# Designing a nanobody against an Spi protease inhibitor domain-containing protein

The starting design is a 116-residue nanobody modelled against an Spi protease inhibitor domain-containing protein from Ignavibacteria.

Target sequence: MKKLLFALSVVTLMSINVYSQGKILSKEEANELFGTVLVSKEMPASSLKAFVGQSSKVIMFNIINNDVYILDDSRKVLLPSGFSVSSSEVFHVYSTSIVQELLDNGNTPVTYIEQRKEVLTITNGNFTLEYALICPPFCN

Starting nanobody: QLQLVESGGGLVQAGGSMRLSCAASGTSSIYVAGWHRQAPGKQRELVAKIIRDDTWLDDSVKGRFTISRDNTKNTVYLQMNSLKVEDTAVYYCAAIAARDYLNAYWGQGTQVTVSS

Predicted complex (target, then binder):
């Protein structure tokens, strides 16, 4: 049965609260809400963790010509090494903290970068990350 | 689809206040909205965004500007206080619509001029 969307409140707490971009769902809930995965790219969880460590607040993803692109807060291309992207190329933006939370919750050695019809999702284990922004125009 | 119309701009003295509105219409709901500004001779820059109840403000306006939304009116607001001459710019509303996630929508812009 398709359940009505439940908004999970992201509560910013106390002096260590950080703006968080993204929401972790069960894999099954993500499939129901966002449809099936059309393109899936494997990445070791340890590699994604290392890329997260090279950015400060946000990290950006796309699949372009069947390759995963990962950018830091400044749109510097972390993957593939030595490439550049135009300033108009649209990327999906997650907070670094929510990507780390996905990896911790999923706790498996393989992560999947997934293109669906309208969204890019990231899956580890039984958990799927969605609710990215797009940059441009929301790059911070 | 989503259409955005800004209003509320104009001339204001330094130290004054102004409230911008961004009214959304169309067949889609707003997922995220934000305000960009473009000063003469400068590139357009994001100054505020709101997604659900979470807000972000650029350091240059933090403590002076507030972004909010009224879901019953499908409208996003930028409250600007303690205005400075350097806040002079065209202010643009931008939004991402639910279920049209790869596209951003823009308003036409509204001029804000802060006189010394």
């Amino acid at each position: 049965m398709k359940k009505l969307l439940f908004a999970l409140s992201v509560v910013t707490l106390m002096s260590i609260n950080v703006y968080s971009q993204g929401k972790i769902l069960s894999k099954e809930e993500a499939n129901e809400l966002f449809g099936t995965v059309l393109v899936s790219k494997e990445m070791p969880a340890s590699s994604l963790k290392a890329f997260v460590g090279q950015s400060s607040k946000v990290i950006m993803f796309n699949i372009i010509n069947n390759d995963v692109y990962i950018l830091d807060d400044s749109r510097k291309v972390l993957l593939p090494s030595g490439f550049s992207v135009s300033s108009s190329e649209v990327f999906h933006v997650y907070s670094t903290s929510i990507v780390q939370e996905l990896l911790d919750n999923g706790n498996t050695p393989v992560t999947y970068i997934e293109q669906r019809k309208e969204v890019l999702t990231i899956t580890n284990g039984n958990f799927t990350l969605e609710y990215a922004l797009i940059c441009p125009p929301f790059c911070n | 689809q989503l259409q955005l119309v800004e209003s509320g701009g104009g001339l204001v003295q330094a130290g004054g206040s102004m409230r911008l509105s961004c009214a959304a219409s169309g067949t889609s709901s707003i997922y995220v909205a934000g305000w960009h500004r473009q000063a003469p001779g400068k590139q357009r820059e994001l100054v505020a965004k709101i997604i659900r109840d979470d807000t972000w403000l650029d350091d240059s306006v933090k403590g002076r500007f507030t972004i909010s939304r009224d879901n019953t009116k499908n409208t996003v607001y930028l409250q600007m206080n303690s205005l400075k001459v350097e806040d002079t710019a065209v202010y643009y509303c931008a939004a991402i619509a639910a279920r049209d996630y790869l596209n951003a929508y823009w308003g036409q812009g509204t001029q804000v001029t802060v006189s010394s």

Numbering is sequential along each chain, and residues belong to the binder unless assigned to the target. Framework residues His36, Leu46 and Trp106 gather around target Pro137 and Phe138. Among the binding loops, CDR1 and CDR2 meet target Leu133, while CDR3 reaches target Val119 and Ile134.

All structures and binding effects here are computed, not measured. Each variant is made from, and compared with, the baseline: the best design so far.

## Phenylalanine in place of Gly34

Q: Gly34 in CDR1 grazes target Phe138. Does phenylalanine bring a gain, a loss or no change?

A: A predicted loss. The variant cannot be placed reliably on the target, perhaps because the ring lacks room.

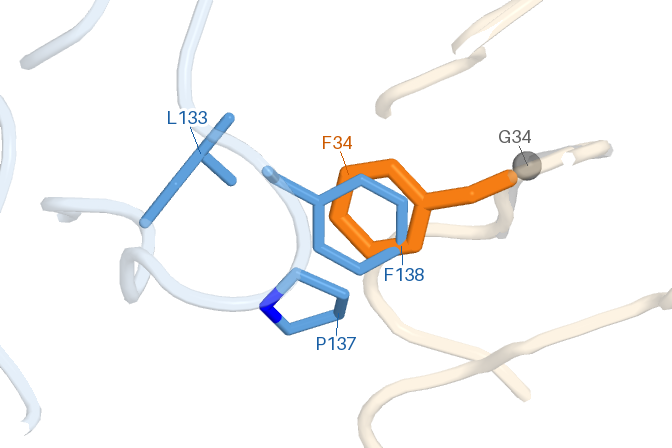
Phenylalanine (orange) in place of Gly34 (gray), overlaid on the earlier pose beside target Leu133, Pro137 and Phe138 (blue). Each close-up shows one of several predicted models, with close polar atoms joined by dashes; the discussion ignores those that don't recur across predictions.

## Leucine in place of Tyr31, phenylalanine in place of Asp54

Q: Tyr31 in CDR1 rests against target Tyr131 and Leu133; Asp54 in CDR2 brushes target Tyr19 and Ser20. Would these replacements leave binding unaffected?

A: No, binding is predicted to drop. With no dependable pose, the contacts cannot explain why.

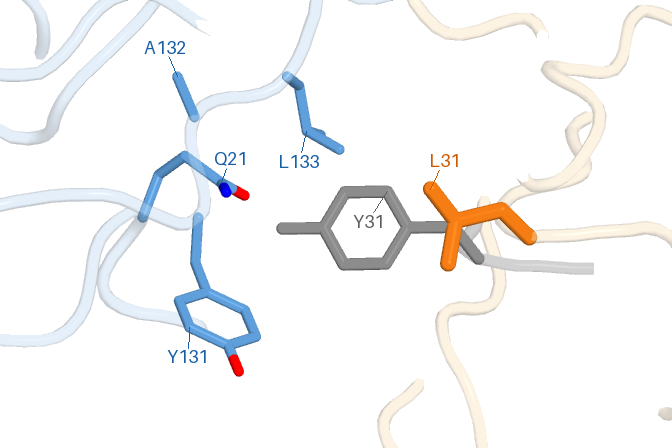
Leucine in place of Tyr31, near target Tyr131 and Leu133.

## Valine in place of Asp54, aspartate in place of Tyr101

Q: Asp54 skims target Tyr19 and Ser20; Tyr101 in CDR3 lies against target Val119 and Tyr131. What consequence does this pair have?

A: Predicted binding weakens, and the pose is uncertain. Aspartate may be repelled by target Glu118 and Glu130, though valine could also contribute.

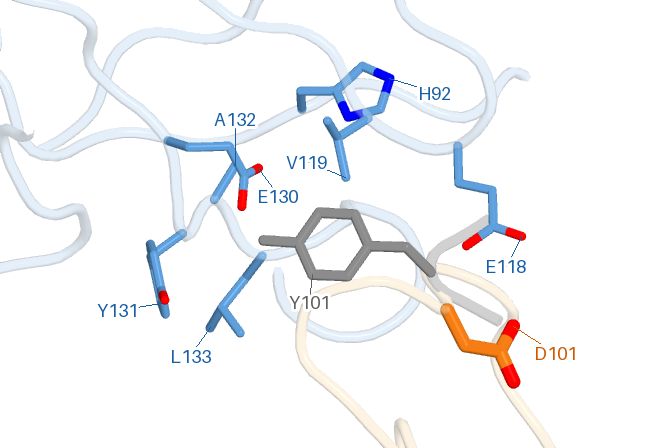
Aspartate in place of Tyr101, near target Glu118, Val119 and Glu130.

## Asparagine in place of Tyr31, isoleucine in place of Gly34

Q: Tyr31 contacts target Tyr131 and Leu133; Gly34 just reaches target Phe138. Gain, loss or no change?

A: A computed loss, with no reliable pose. Losing an aromatic ring, crowding position 34, or both could be responsible.

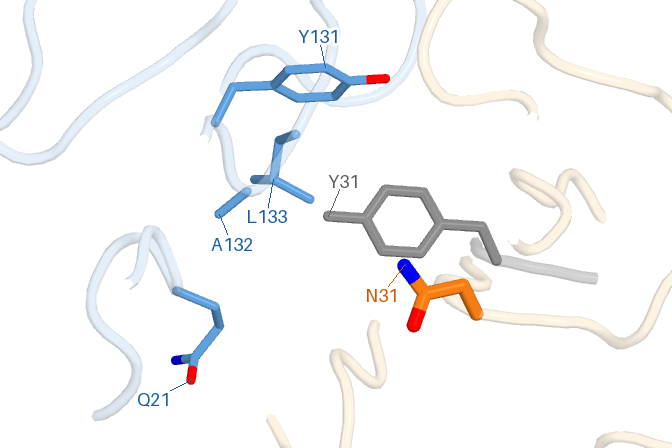
Asparagine in place of Tyr31, near target Tyr131 and Leu133.

## Aspartate in place of Gly34

Q: Gly34 makes only faint contact with target Phe138. Is it true that aspartate would leave binding unaffected?

A: No, modelled binding drops, and the placement is uncertain. Even this modest side chain may not fit, and burying a charge beside nonpolar rings is generally costly.

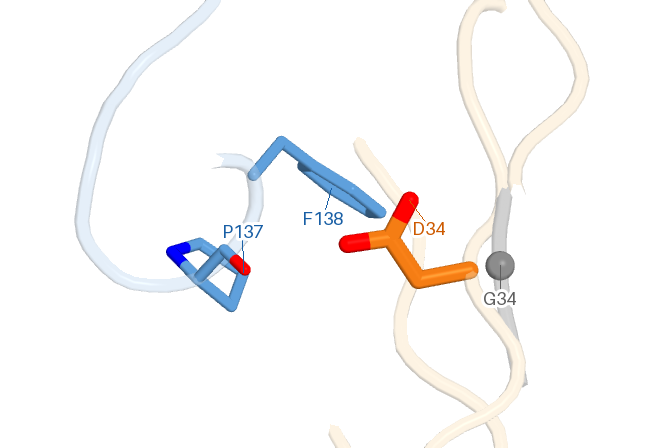
Aspartate in place of Gly34, overlaid on the earlier pose beside target Pro137 and Phe138.

## Tryptophan in place of both Gly34 and Ala94

Q: Both residues graze target Phe138, and Ala94 in CDR3 also brushes target Pro137. What do two tryptophans do to binding?

A: Predicted binding weakens, so the starting design remains the baseline. No trustworthy pose emerges; the bulky rings probably take space that the target loop needs.

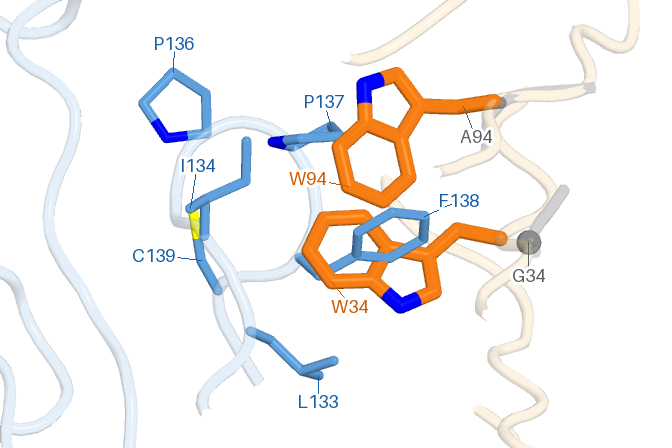
Tryptophans in place of Gly34 and Ala94, overlaid on the earlier pose beside target Pro137 and Phe138.

## Arginine in place of Tyr101

Q: Tyr101 leans on target Val119 and Tyr131. Gain, loss or no change from arginine?

A: A predicted gain, making this the baseline. Arg101 keeps the contact with target Val119 and forms a salt bridge with target Glu130. Its long, positive side chain likely suits this acidic patch.

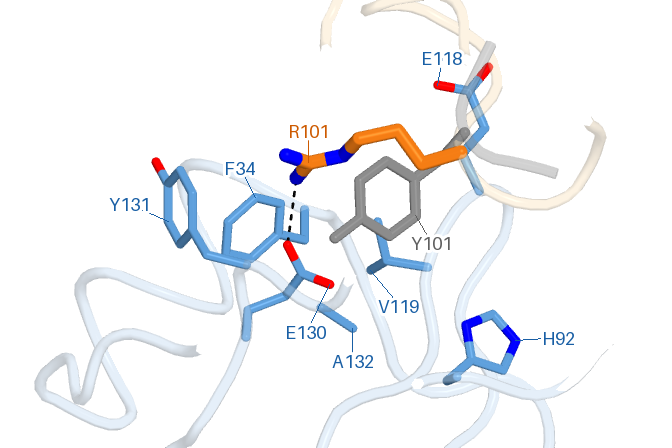
Arginine in place of Tyr101, near target Val119 and Glu130.

## Phenylalanine in place of Ile51, lysine in place of Leu102

Q: In this baseline, Ile51 in CDR2 skims target Gln21 and Leu133; Leu102 in CDR3 rests on target Glu118 and Val119. Would these replacements leave binding unaffected?

A: No, predicted binding rises greatly, and both are carried forward. Phe51 lightly touches target Tyr19, Gln21 and Tyr131. Lys102 lies against target Glu118 and hydrogen-bonds to the backbone of target Lys117. Arg101 gains a hydrogen bond to the backbone of target Ala132, while Lys49 loses one to target Tyr19. Lysine plausibly suits this polar loop better than leucine, but neither replacement is tested alone.

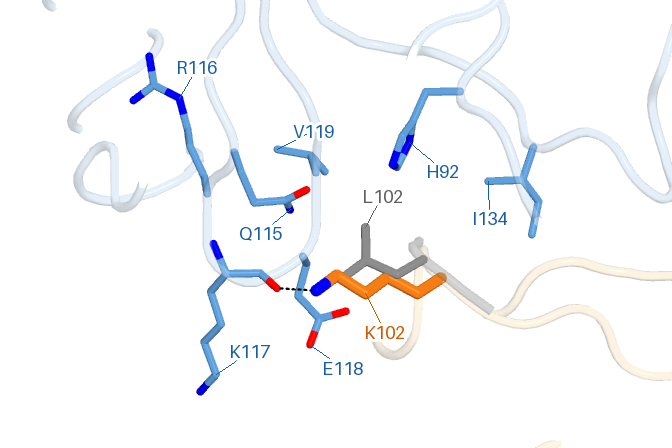
Lysine in place of Leu102, near target Lys117 and Glu118.

## Phenylalanine in place of Tyr31, alanine in place of Phe51

Q: Tyr31 now hydrogen-bonds to the backbone of target Ala132; Phe51 brushes target Tyr19, Gln21 and Tyr131. What follows from trimming both?

A: Modelled binding weakens. Phe31 and Arg52 settle against target Tyr131, but the hydrogen bond disappears and Ala51 makes no lasting contact. Either the missing hydroxyl or the missing ring could matter.

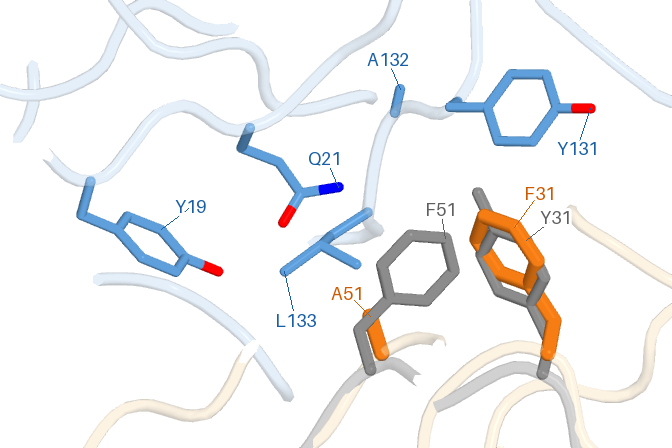
Phenylalanine in place of Tyr31 and alanine in place of Phe51, near target Tyr131 and Ala132.

## Arginine in place of Lys102, tyrosine in place of Asn103

Q: Lys102 touches target Glu118 and hydrogen-bonds to the backbone of target Lys117; its CDR3 neighbor Asn103 grazes target Ile134. Gain, loss or no change?

A: A large predicted loss. Arg102 still meets target Glu118 but lacks the hydrogen bond, and Tyr103 only skims target Ile134. Lys49 and Trp56 no longer rest on target Tyr19. Positive charge alone may not suffice at 102, though the tyrosine could equally be responsible.

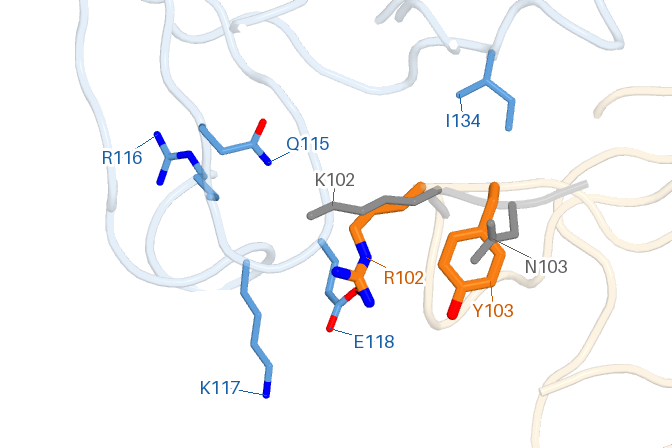
Arginine in place of Lys102 and tyrosine in place of Asn103, near target Lys117, Glu118 and Ile134.

## Valine in place of Tyr31, histidine in place of Arg101

Q: Both original residues hydrogen-bond to the backbone of target Ala132; Arg101 also engages target Glu118, Val119 and Glu130. Would binding stay the same?

A: No, it is expected to drop. The pose shifts, and both new residues touch target Ala132 without hydrogen-bonding to it. His101 trades the salt bridge with target Glu130 for a hydrogen bond. Shorter and mostly neutral, histidine may substitute poorly, though its effect cannot be separated from valine's.

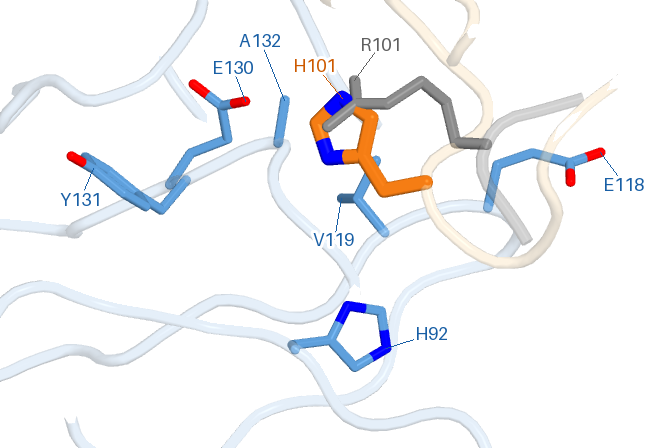
Histidine in place of Arg101, near target Glu130 and Ala132.

## Glycine in place of Asp53

Q: Asp53 in CDR2 has no consistent contact with the target. What consequence does glycine have?

A: Predicted binding weakens. Gly53 also stays clear, while Arg52 gains contact with target Tyr131 and Trp56 loses contact with target Tyr19. The contacts offer no clear explanation; glycine may loosen the loop.

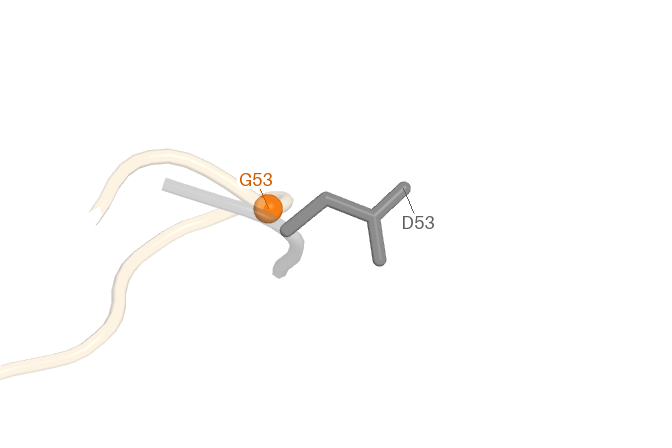
Glycine in place of Asp53, with no target residue close enough to draw.

## Aspartate in place of Ala33, tryptophan in place of Gly34

Q: Ala33 and Gly34 in CDR1 each lightly touch target Phe138. Gain, loss or no change?

A: A large computed loss, with no dependable placement. Added charge and bulk probably suit this spot poorly, consistent with the other replacements of Gly34.

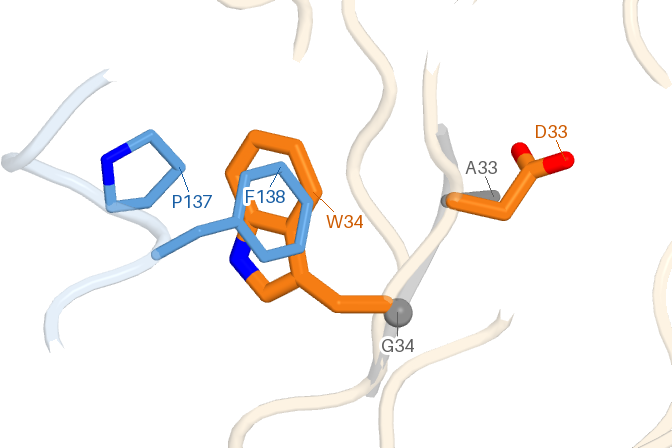
Aspartate in place of Ala33 and tryptophan in place of Gly34, overlaid on the earlier pose beside target Pro137 and Phe138.

## Alanine in place of Val32, serine in place of Arg99

Q: Val32 in CDR1 presses against target Leu133 and Phe138; Arg99 in CDR3 grazes target Glu118. Is it true that shrinking both would leave binding unaffected?

A: No, predicted binding rises, and both replacements join the baseline. Ala32 and Ser99 touch the same partners lightly, while Phe51 now rests on target Leu133. Less bulk at 32 may let that ring settle, although serine could also contribute.

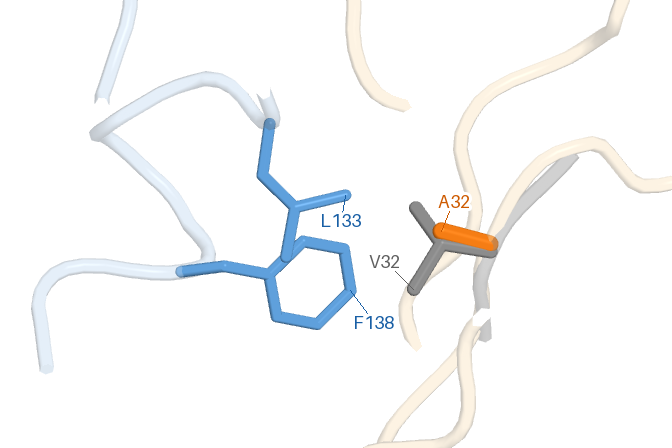
Alanine in place of Val32, near target Leu133 and Phe138.

## Glutamine in place of Thr55, serine in place of Arg101

Q: Thr55 in CDR2 brushes target Tyr19; Arg101 engages target Glu118, Val119, Glu130 and Ala132. What does this pair do to binding?

A: Modelled binding becomes much weaker. Gln55 has no persistent contact, and Ser101 only hydrogen-bonds to the backbone of target Glu118. Tyr31 also loses its bond to target Ala132. Losing arginine's reach and salt bridge is the likely cause, though it is not isolated.

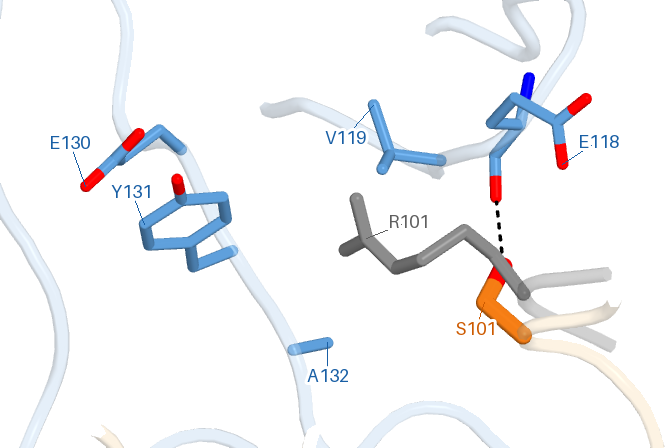
Serine in place of Arg101, near target Glu118, Glu130 and Ala132.

## What this target wants from a binder

The best design carries Ala32, Phe51, Ser99, Arg101 and Lys102. Its interface is confidently modelled, and its predicted binding is far better than the starting design's.

Final nanobody: QLQLVESGGGLVQAGGSMRLSCAASGTSSIYAAGWHRQAPGKQRELVAKIFRDDTWLDDSVKGRFTISRDNTKNTVYLQMNSLKVEDTAVYYCAAIAASDRKNAYWGQGTQVTVSS

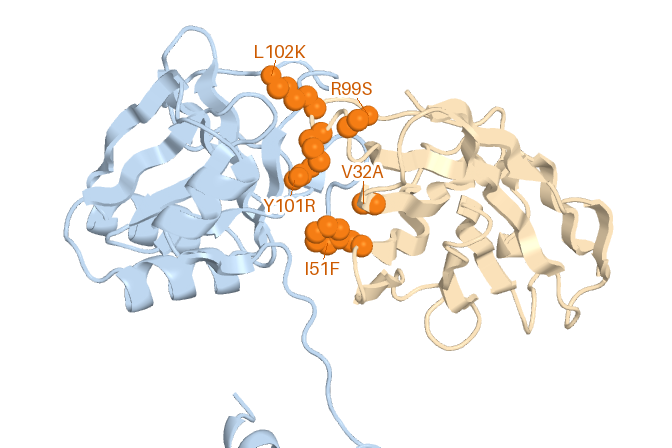
The final complex, with the target pale blue, the binder pale orange and the changed side chains as orange spheres.

The predictions favor a long, positive side chain at 101, where arginine reaches target Glu130 and is the only gain traced to a single replacement. Paired replacements suggest lysine at 102 and tyrosine at 31 for hydrogen bonds to the target backbone, an aromatic ring at 51 against target Tyr131 and Leu133, and small residues at 32 and 99.

His36, Leu46, Lys49, Ala94, Ile96, Ala104 and Trp106 supply a largely nonpolar cradle for target Pro137 and Phe138, though most are never varied. The predictions favor keeping glycine at 34 and avoiding bulk or negative charge around it. They also disfavor glycine at 53 and shorter side chains at 101.